# Shaping a nanobody against a mycobacterial N-acetyltransferase

Our target was an N-acetyltransferase from Mycobacteriales, possibly one domain of a larger protein: MTDISVAHAEAIRRYEIHVDDAIAGFAEYLDSDDRRIFFHTEIGEEYGGQGLGSTLIQEAVVDTIRSGKRIVPICSFVAKYLEKNPAYSEHVAEVTQEDRDLVADAAP

Our starting nanobody, numbered sequentially along its chain: QVQLVESGGGLAKPGGSLRLSCVATGTILKIPYMGWYRQAPGKDRELVAEIMRGGSTNYADSVKGRFTISRDDAKNAVYLQMSDLKSEDTAVYYCNILAEVRRGGLLSLADYWGQGTRVTVSS

The predicted pose of the binder on its target:
């Protein structure tokens, strides 16, 4: 039986989707004040297809909301998910240049 | 509008079992998040267990292996099966959901809490 779960790897600032014991994908973020800035999402090639990305992002944004933070969707995967799910709109902040600068400054 | 009704609390002996139920009524589209919290006298409310619509669960360390959370989306219900009960499990247990609802023609996520159901574990 396939076990799919999302874990919050807070120390490395990402959410991970696991298929059994393997990490199938992740969503990375930076926090600034009450803003959780999602800037990169990956699903491994062998896990591509149905539903894992949407499951990952749904659980990540729900956890973000419950942590009292607003969602800043720099990552296009997160932005597209939120467009399809307008119930979340009150918890979404507009992307600002400051957000983009923070992400650029954190890049290696 | 949306109401949460908890049931299943009561008196149990150490080592015993109880099953808590919480049913959400009203016009609800989806429930991305369901959880159980508890508050013992003189303590802060704490998370006991939570379950996402996708099936992911988290448990407080103090209840792992003894409690199981589950959900039934057809009934808009969340359950907490409590086994191997201990005196430290004595508390008021609260159901919590984050639900997708329509307000004034717009979709939104709203947070709802039940009134609580008391669990007492005593010898």
């Amino acid at each position: 039986m396939t076990d799919i779960s999302v874990a919050h790897a807070e120390a490395i600032r990402r959410y991970e989707i696991h298929v059994d014991d393997a990490i199938a994908g992740f969503a990375e973020y930076l926090d600034s004040d009450d803003r959780r800035i999602f800037f990169h999402t990956e699903i491994g090639e062998e896990y591509g297809g149905q539903g894992l990305g949407s499951t990952l992002i749904q659980e990540a944004v729900v956890d973000t909301i419950r942590s009292g933070k607003r969602i800043v969707p720099i990552c296009s995967f997160v932005a597209k998910y939120l467009e399809k799910n307008p119930a979340y709109s009150e918890h979404v902040a507009e992307v600002t240049q400051e957000d983009r600068d923070l992400v650029a400054d954190a890049a290696p | 509008q949306v109401q949460l009704v908890e049931s299943g609390g009561g008196l149990a002996k150490p080592g015993g079992s109880l099953r808590l139920s919480c049913v959400a009524t009203g016009t609800i589209l989806k429930i991305p998040y369901m959880g159980w919290y508890r508050q013992a006298p003189g303590k802060d409310r704490e998370l006991v267990a939570e379950i996402m619509r996708g099936g992911s669960t988290n448990y407080a360390d103090s209840v792992k292996g003894r409690f199981t959370i589950s959900r039934d989306d057809a009934k808009n219900a969340v359950y907490l099966q409590m086994s191997d009960l201990k005196s430290e499990d004595t508390a008021v247990y609260y159901c919590n959901i984050l639900a997708e609802v329509r307000r004034g023609g717009l979709l939104s996520l709203a947070d709802y809490w039940g009134q609580g159901t008391r669990v007492t574990v005593s010898s």

The site spanned the target's strand at I4 to V6, its helix from T55 to R66, and N85 to Y88. The binder's CDR2 met the strand and E59, CDR3 reached P86 to Y88, and several side chains converged on R66.

All structures and binding effects here were computed, and none was tested experimentally. Each trial mutated the baseline, meaning the best design so far.

## Trial 1: S to G at position 56, S to V at position 108

In CDR2, S56 packed against the target's S5 and hydrogen-bonded to E59 and the V6 backbone. In CDR3, S108 grazed A87 and E90. These mutations were predicted to weaken binding. V108 only brushed A87, and G56 lost both hydrogen bonds, probably the main cost.

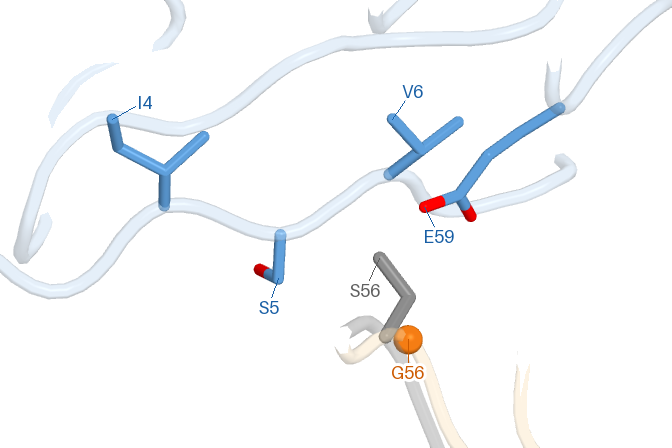
S to G at position 56, with the old side chain gray, the new residue orange, and target I4, S5, V6 and E59 blue. Here and below, any dashes link polar atoms that lie close in one sampled model; some don't hold up in repeat predictions, and the text doesn't count them.

## Trial 2: N to I at position 96, L to Y at position 109

In CDR3, N96 hydrogen-bonded to the target's R66, while L109 packed against A87 and Y88 and shared a backbone hydrogen bond with A87. Predicted binding was severely impaired. No reliable pose emerged, though tyrosine may have been too bulky.

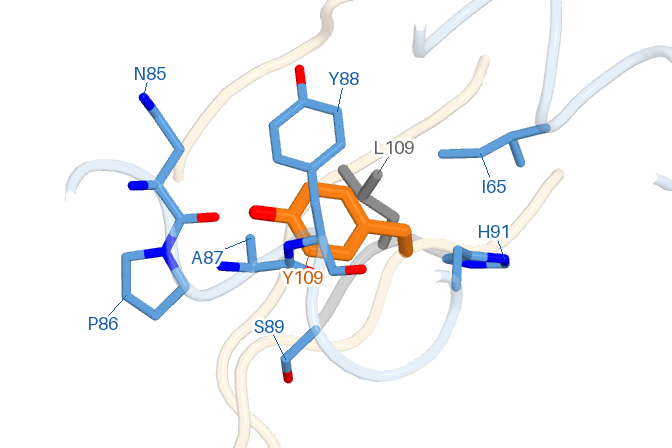
L to Y at position 109, overlaid on the baseline pose near target I65, A87 and Y88.

## Trial 3: G to A at position 55, N to A at position 96

The binder's G55 skimmed E59, and N96 bonded to R66. The pair was likely very detrimental to binding. A55 made no consistent contact, A96 only grazed R66, and the binder's E50 approached the target's D63, suggesting repulsion between acids.

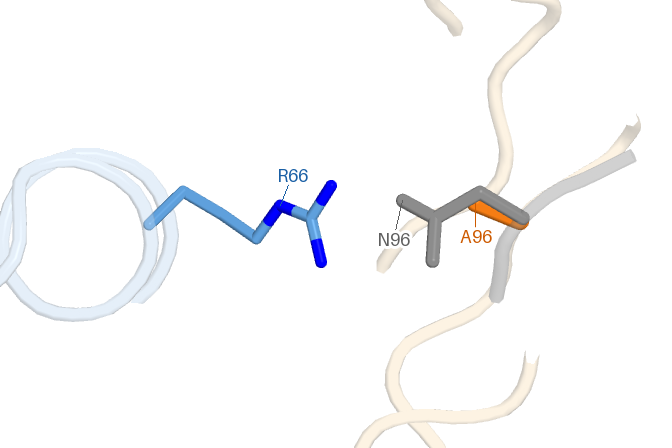
N to A at position 96, beside target R66.

## Trial 4: Y to W at position 33, S to L at position 108

In CDR1, Y33 lay against the target's V62 and R66, while S108 brushed A87 and E90. These mutations were expected to tighten binding, and the variant became the baseline.

Both new residues kept the same partners, with tryptophan perhaps covering them better. The binder's E50 gained a salt bridge to R66, while N96 and D111 lost their bonds to it and L107 left P86. Evidently R66 could change partners.

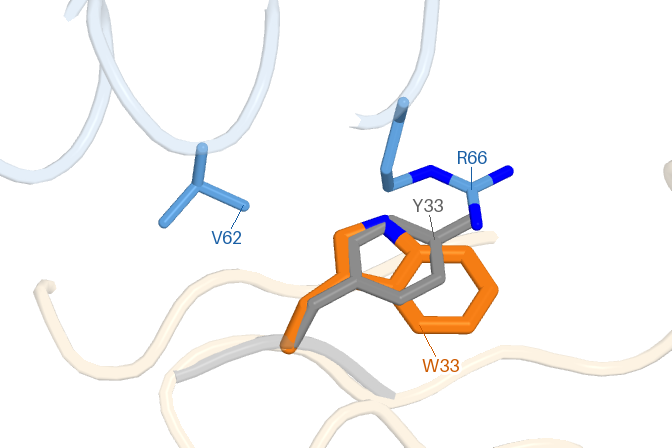
Y to W at position 33, beside target V62 and R66.

## Trial 5: E to R at position 50, L to M at position 107

The binder's E50 held that salt bridge, and L107 rested on A87. Modelled binding was badly impaired, with no dependable pose. Facing R66 with another positive charge was the obvious suspect.

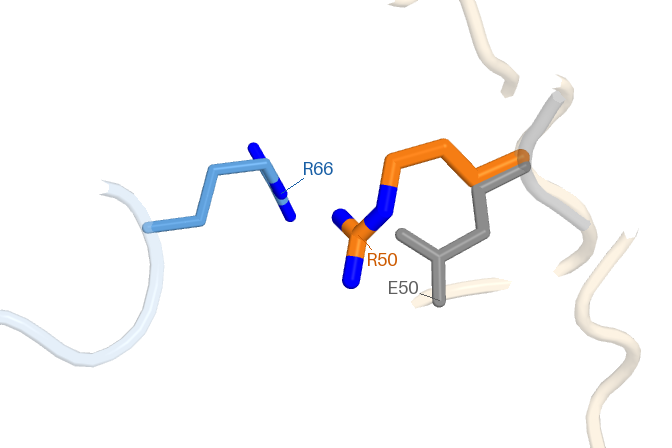
E to R at position 50, overlaid on the baseline pose near target R66.

## Trial 6: S to G at position 56, L to F at position 109

The binder's S56 bonded to V6 and E59, and L109 sat against A87 and Y88. This combination was likely highly detrimental to binding. The pose became uncertain, perhaps because both ends of the interface were disturbed.

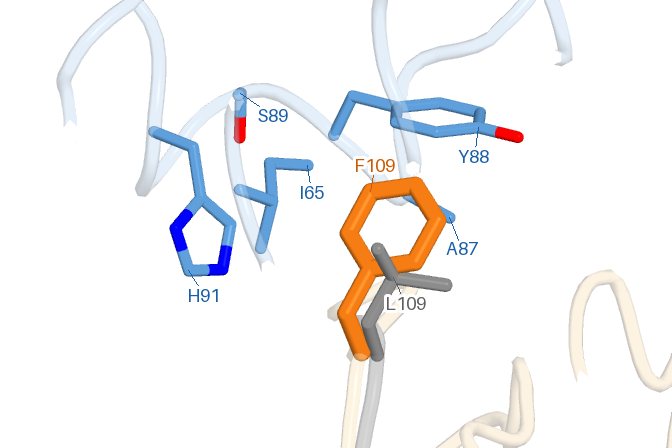
L to F at position 109, overlaid on the baseline pose near target I65, A87 and Y88.

## Trial 7: G to Y at position 54, S to Y at position 56

The binder's G54 grazed I4 and E59, near the hydrogen bonds of S56. The tyrosines were predicted to weaken binding. Y54 packed against T55 and E59 and bonded through its backbone to V6 and E59, but Y56 only skimmed V6 and D63. W33 lost its packing on V62, and L109 on A87, so the gains apparently came at too high a price.

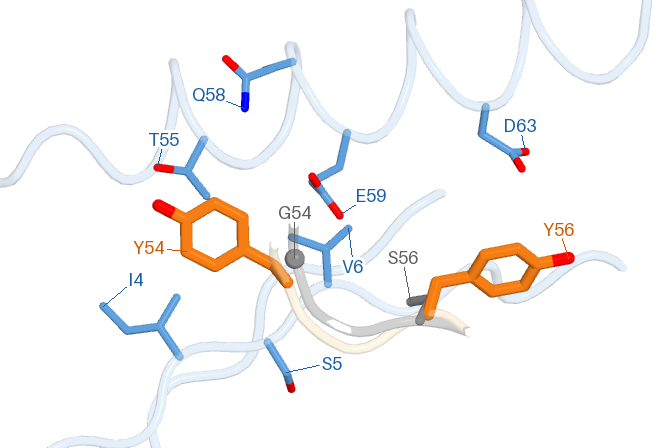
Tyrosines at positions 54 and 56 near target V6, T55 and E59, with the baseline binder overlaid on the new pose.

## Trial 8: P to R at position 32, L to Y at position 107

In CDR1, P32 lightly touched the target's Q58, V62 and Y88, while L107 lay on A87. Predicted binding suffered greatly. No convincing pose remained, and either larger residue might have crowded the site.

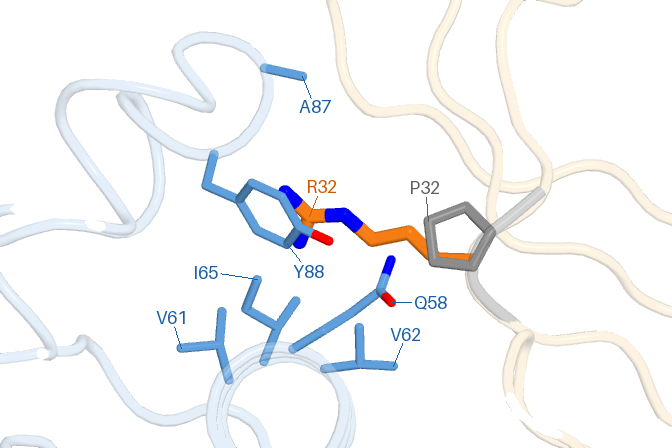
P to R at position 32, overlaid on the baseline pose near target Q58, V62 and Y88.

## Trial 9: S to V at position 56, L to Y at position 108

The binder's S56 bonded to V6 and E59, and L108 brushed A87 and E90. The pair was likely very harmful to binding. V56 packed on S5 and Y108 on E90, but valine lacked the hydroxyl for serine's hydrogen bonds. The binder's E50 also neared E59, possibly adding repulsion.

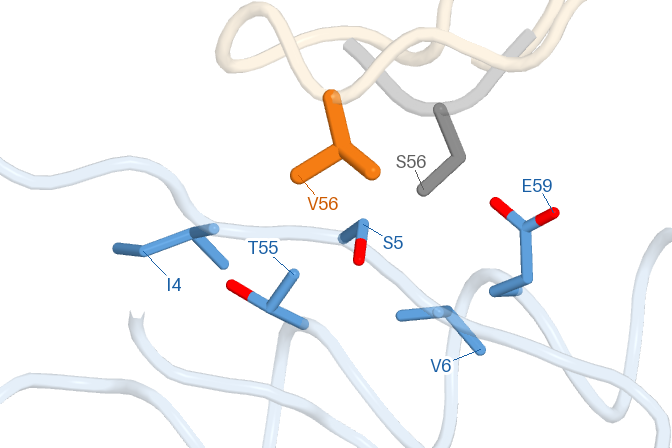
S to V at position 56, beside target S5, V6 and E59.

## Trial 10: L to Q at position 108, L to R at position 109

The binder's L108 barely reached the target, whereas L109 nestled against A87 and Y88. These mutations were expected to weaken binding greatly. No trustworthy pose appeared, plausibly because arginine put charge into a hydrophobic contact.

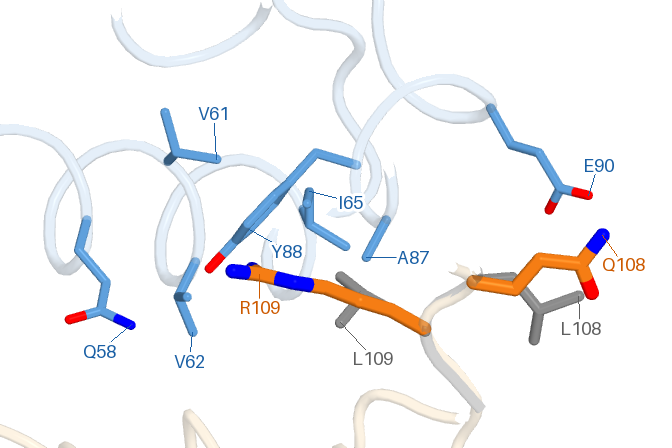
L to Q at position 108 and L to R at position 109, overlaid on the baseline pose near target A87, Y88 and E90.

## Trial 11: L to F at position 98, L to V at position 107

In CDR3, L98 skimmed the target's V62 and L107 rested on A87. Computed binding was strongly impaired. With no settled pose, contacts offered no explanation.

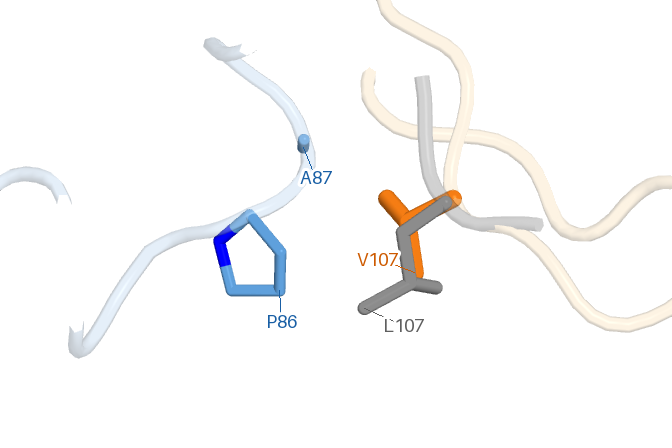
L to V at position 107, overlaid on the baseline pose near target P86 and A87.

## Trial 12: M to F at position 52, S to T at position 56

In CDR2, M52 packed against the target's E59, V62 and D63, and S56 bonded to V6 and E59. The pair was likely beneficial for binding and became the baseline. F52 covered the same residues, perhaps more snugly. T56 kept both hydrogen bonds and packed on S5, suggesting that a hydroxyl plus a methyl suited this spot.

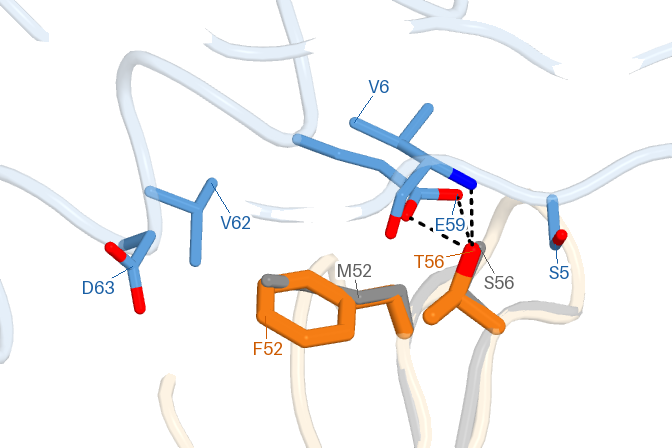
M to F at position 52 and S to T at position 56, beside target S5, V6, E59, V62 and D63.

## Trial 13: R to Y at position 53, L to F at position 109

The binder's R53 grazed Q58, and L109 lay against A87 and Y88. These mutations were predicted to make binding much weaker. The pose was again unresolved, consistent with an aromatic ring fitting poorly at 109.

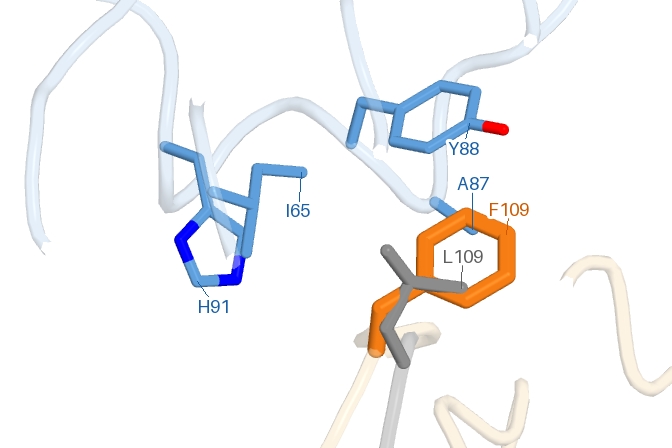
L to F at position 109, near target I65, A87, Y88 and H91.

## Trial 14: L to E at position 107, A to G at position 110

The binder's L107 packed on A87, and A110 had no lasting target contact. Predicted binding improved, giving a new baseline.

E107 packed against both P86 and A87, while G110 stayed clear of the target. P32 settled onto Q58 and V62, and L98 onto R66, although L109 lost its packing on A87. Glycine may have let CDR3 readjust, but neither mutation was tested alone.

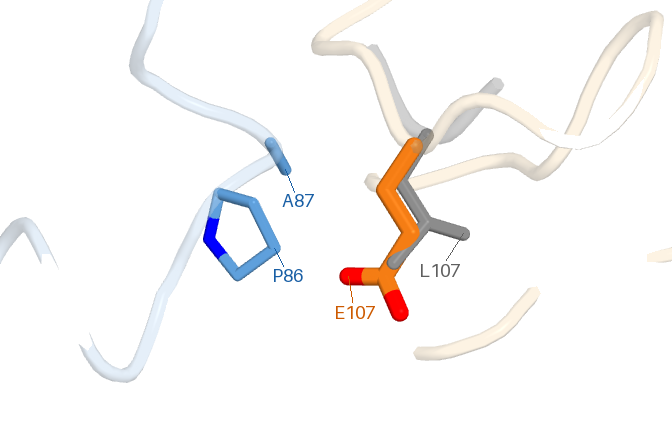
L to E at position 107, beside target P86 and A87.

## Trial 15: T to S at position 56, L to S at position 108

The binder's T56 engaged S5, V6 and E59, while L108 brushed A87. Returning both to serine was likely detrimental to binding. Contacts hardly changed, leaving the decline unexplained.

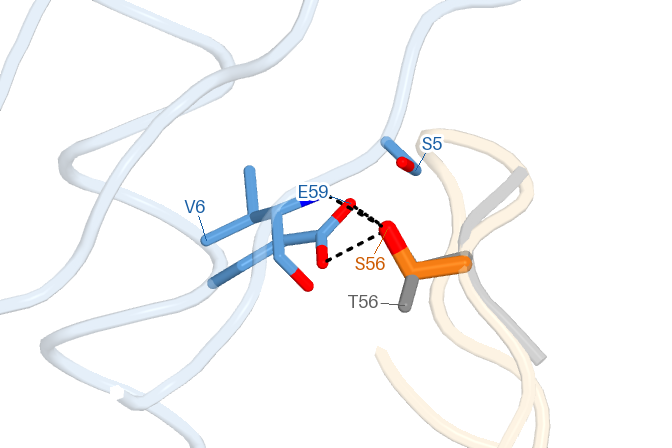
T to S at position 56, beside target S5, V6 and E59.

## Trial 16: P to N at position 32, E to D at position 107

The binder's P32 lay against Q58 and V62, and E107 against P86 and A87. These mutations were expected to weaken binding sharply. N32 traded its packing for a hydrogen bond to Y88, and the shorter D107 packed only on A87. The binder's E100 lost Y88 and L98 lost R66, so the damage probably spread through CDR3.

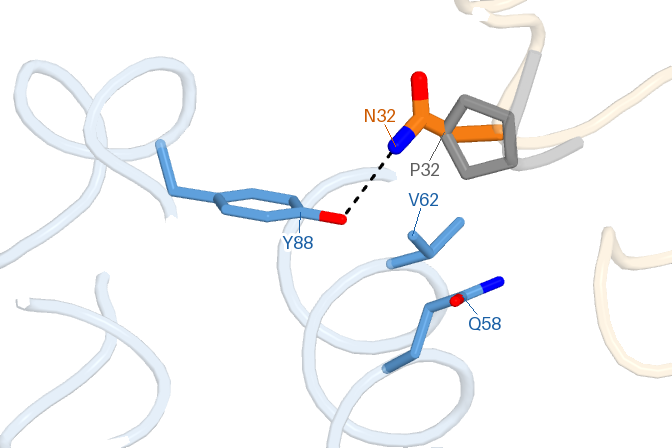
P to N at position 32, beside target Q58, V62 and Y88.

## Trial 17: F to E at position 52, L to Y at position 98

The binder's F52 packed against E59 and V62, and L98 against R66. Modelled binding was heavily impaired, with no credible pose. Glutamate near the target's E59 and D63 would plausibly be repelled.

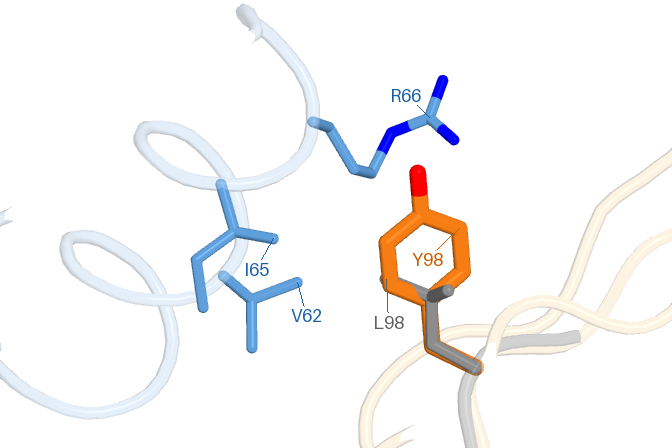
L to Y at position 98, overlaid on the baseline pose near target V62, I65 and R66.

## What this target wants

The best design came from trial 14 and carried W33, F52, T56, E107, L108 and G110. It had a confidently modelled interface and was predicted to bind far better than the start.

Its sequence was: QVQLVESGGGLAKPGGSLRLSCVATGTILKIPWMGWYRQAPGKDRELVAEIFRGGTTNYADSVKGRFTISRDDAKNAVYLQMSDLKSEDTAVYYCNILAEVRRGGLELLGDYWGQGTRVTVSS

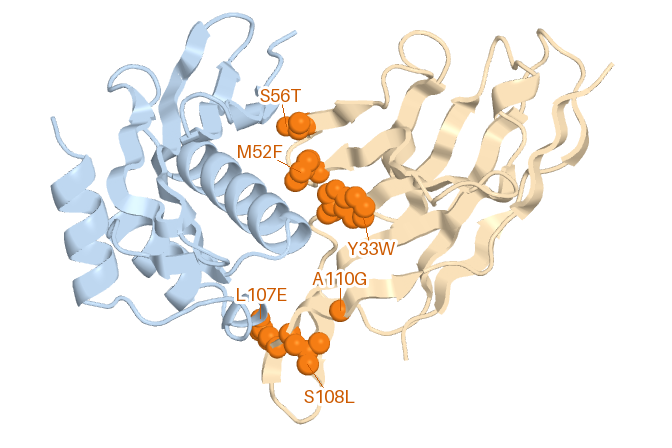
The final complex, with the target pale blue, the binder pale orange and side chains differing from the start as orange spheres.

The predictions favored a small hydroxyl-bearing residue at binder position 56, bonding to the target's V6 and E59, with threonine in the best design. Over the helix around V62, they favored proline at 32 and aromatics at 33 and 52. The target's R66 was best served by an acid at 50, a hydrogen bond from Y37, and packing from W33 and L98. Farther along, they favored E100 bonding to Y88, E107 lying on P86 and A87, and leucine at 109, packing against I65 and Y88 while its backbone bonded to A87.

They disfavored losing the hydroxyl at 56, aromatics or arginine at 109, aromatics at 98, replacing N96 with a nonpolar residue, and placing like charges near R66 or E59. Because every mutation came with a partner, these single-position preferences remained inferences.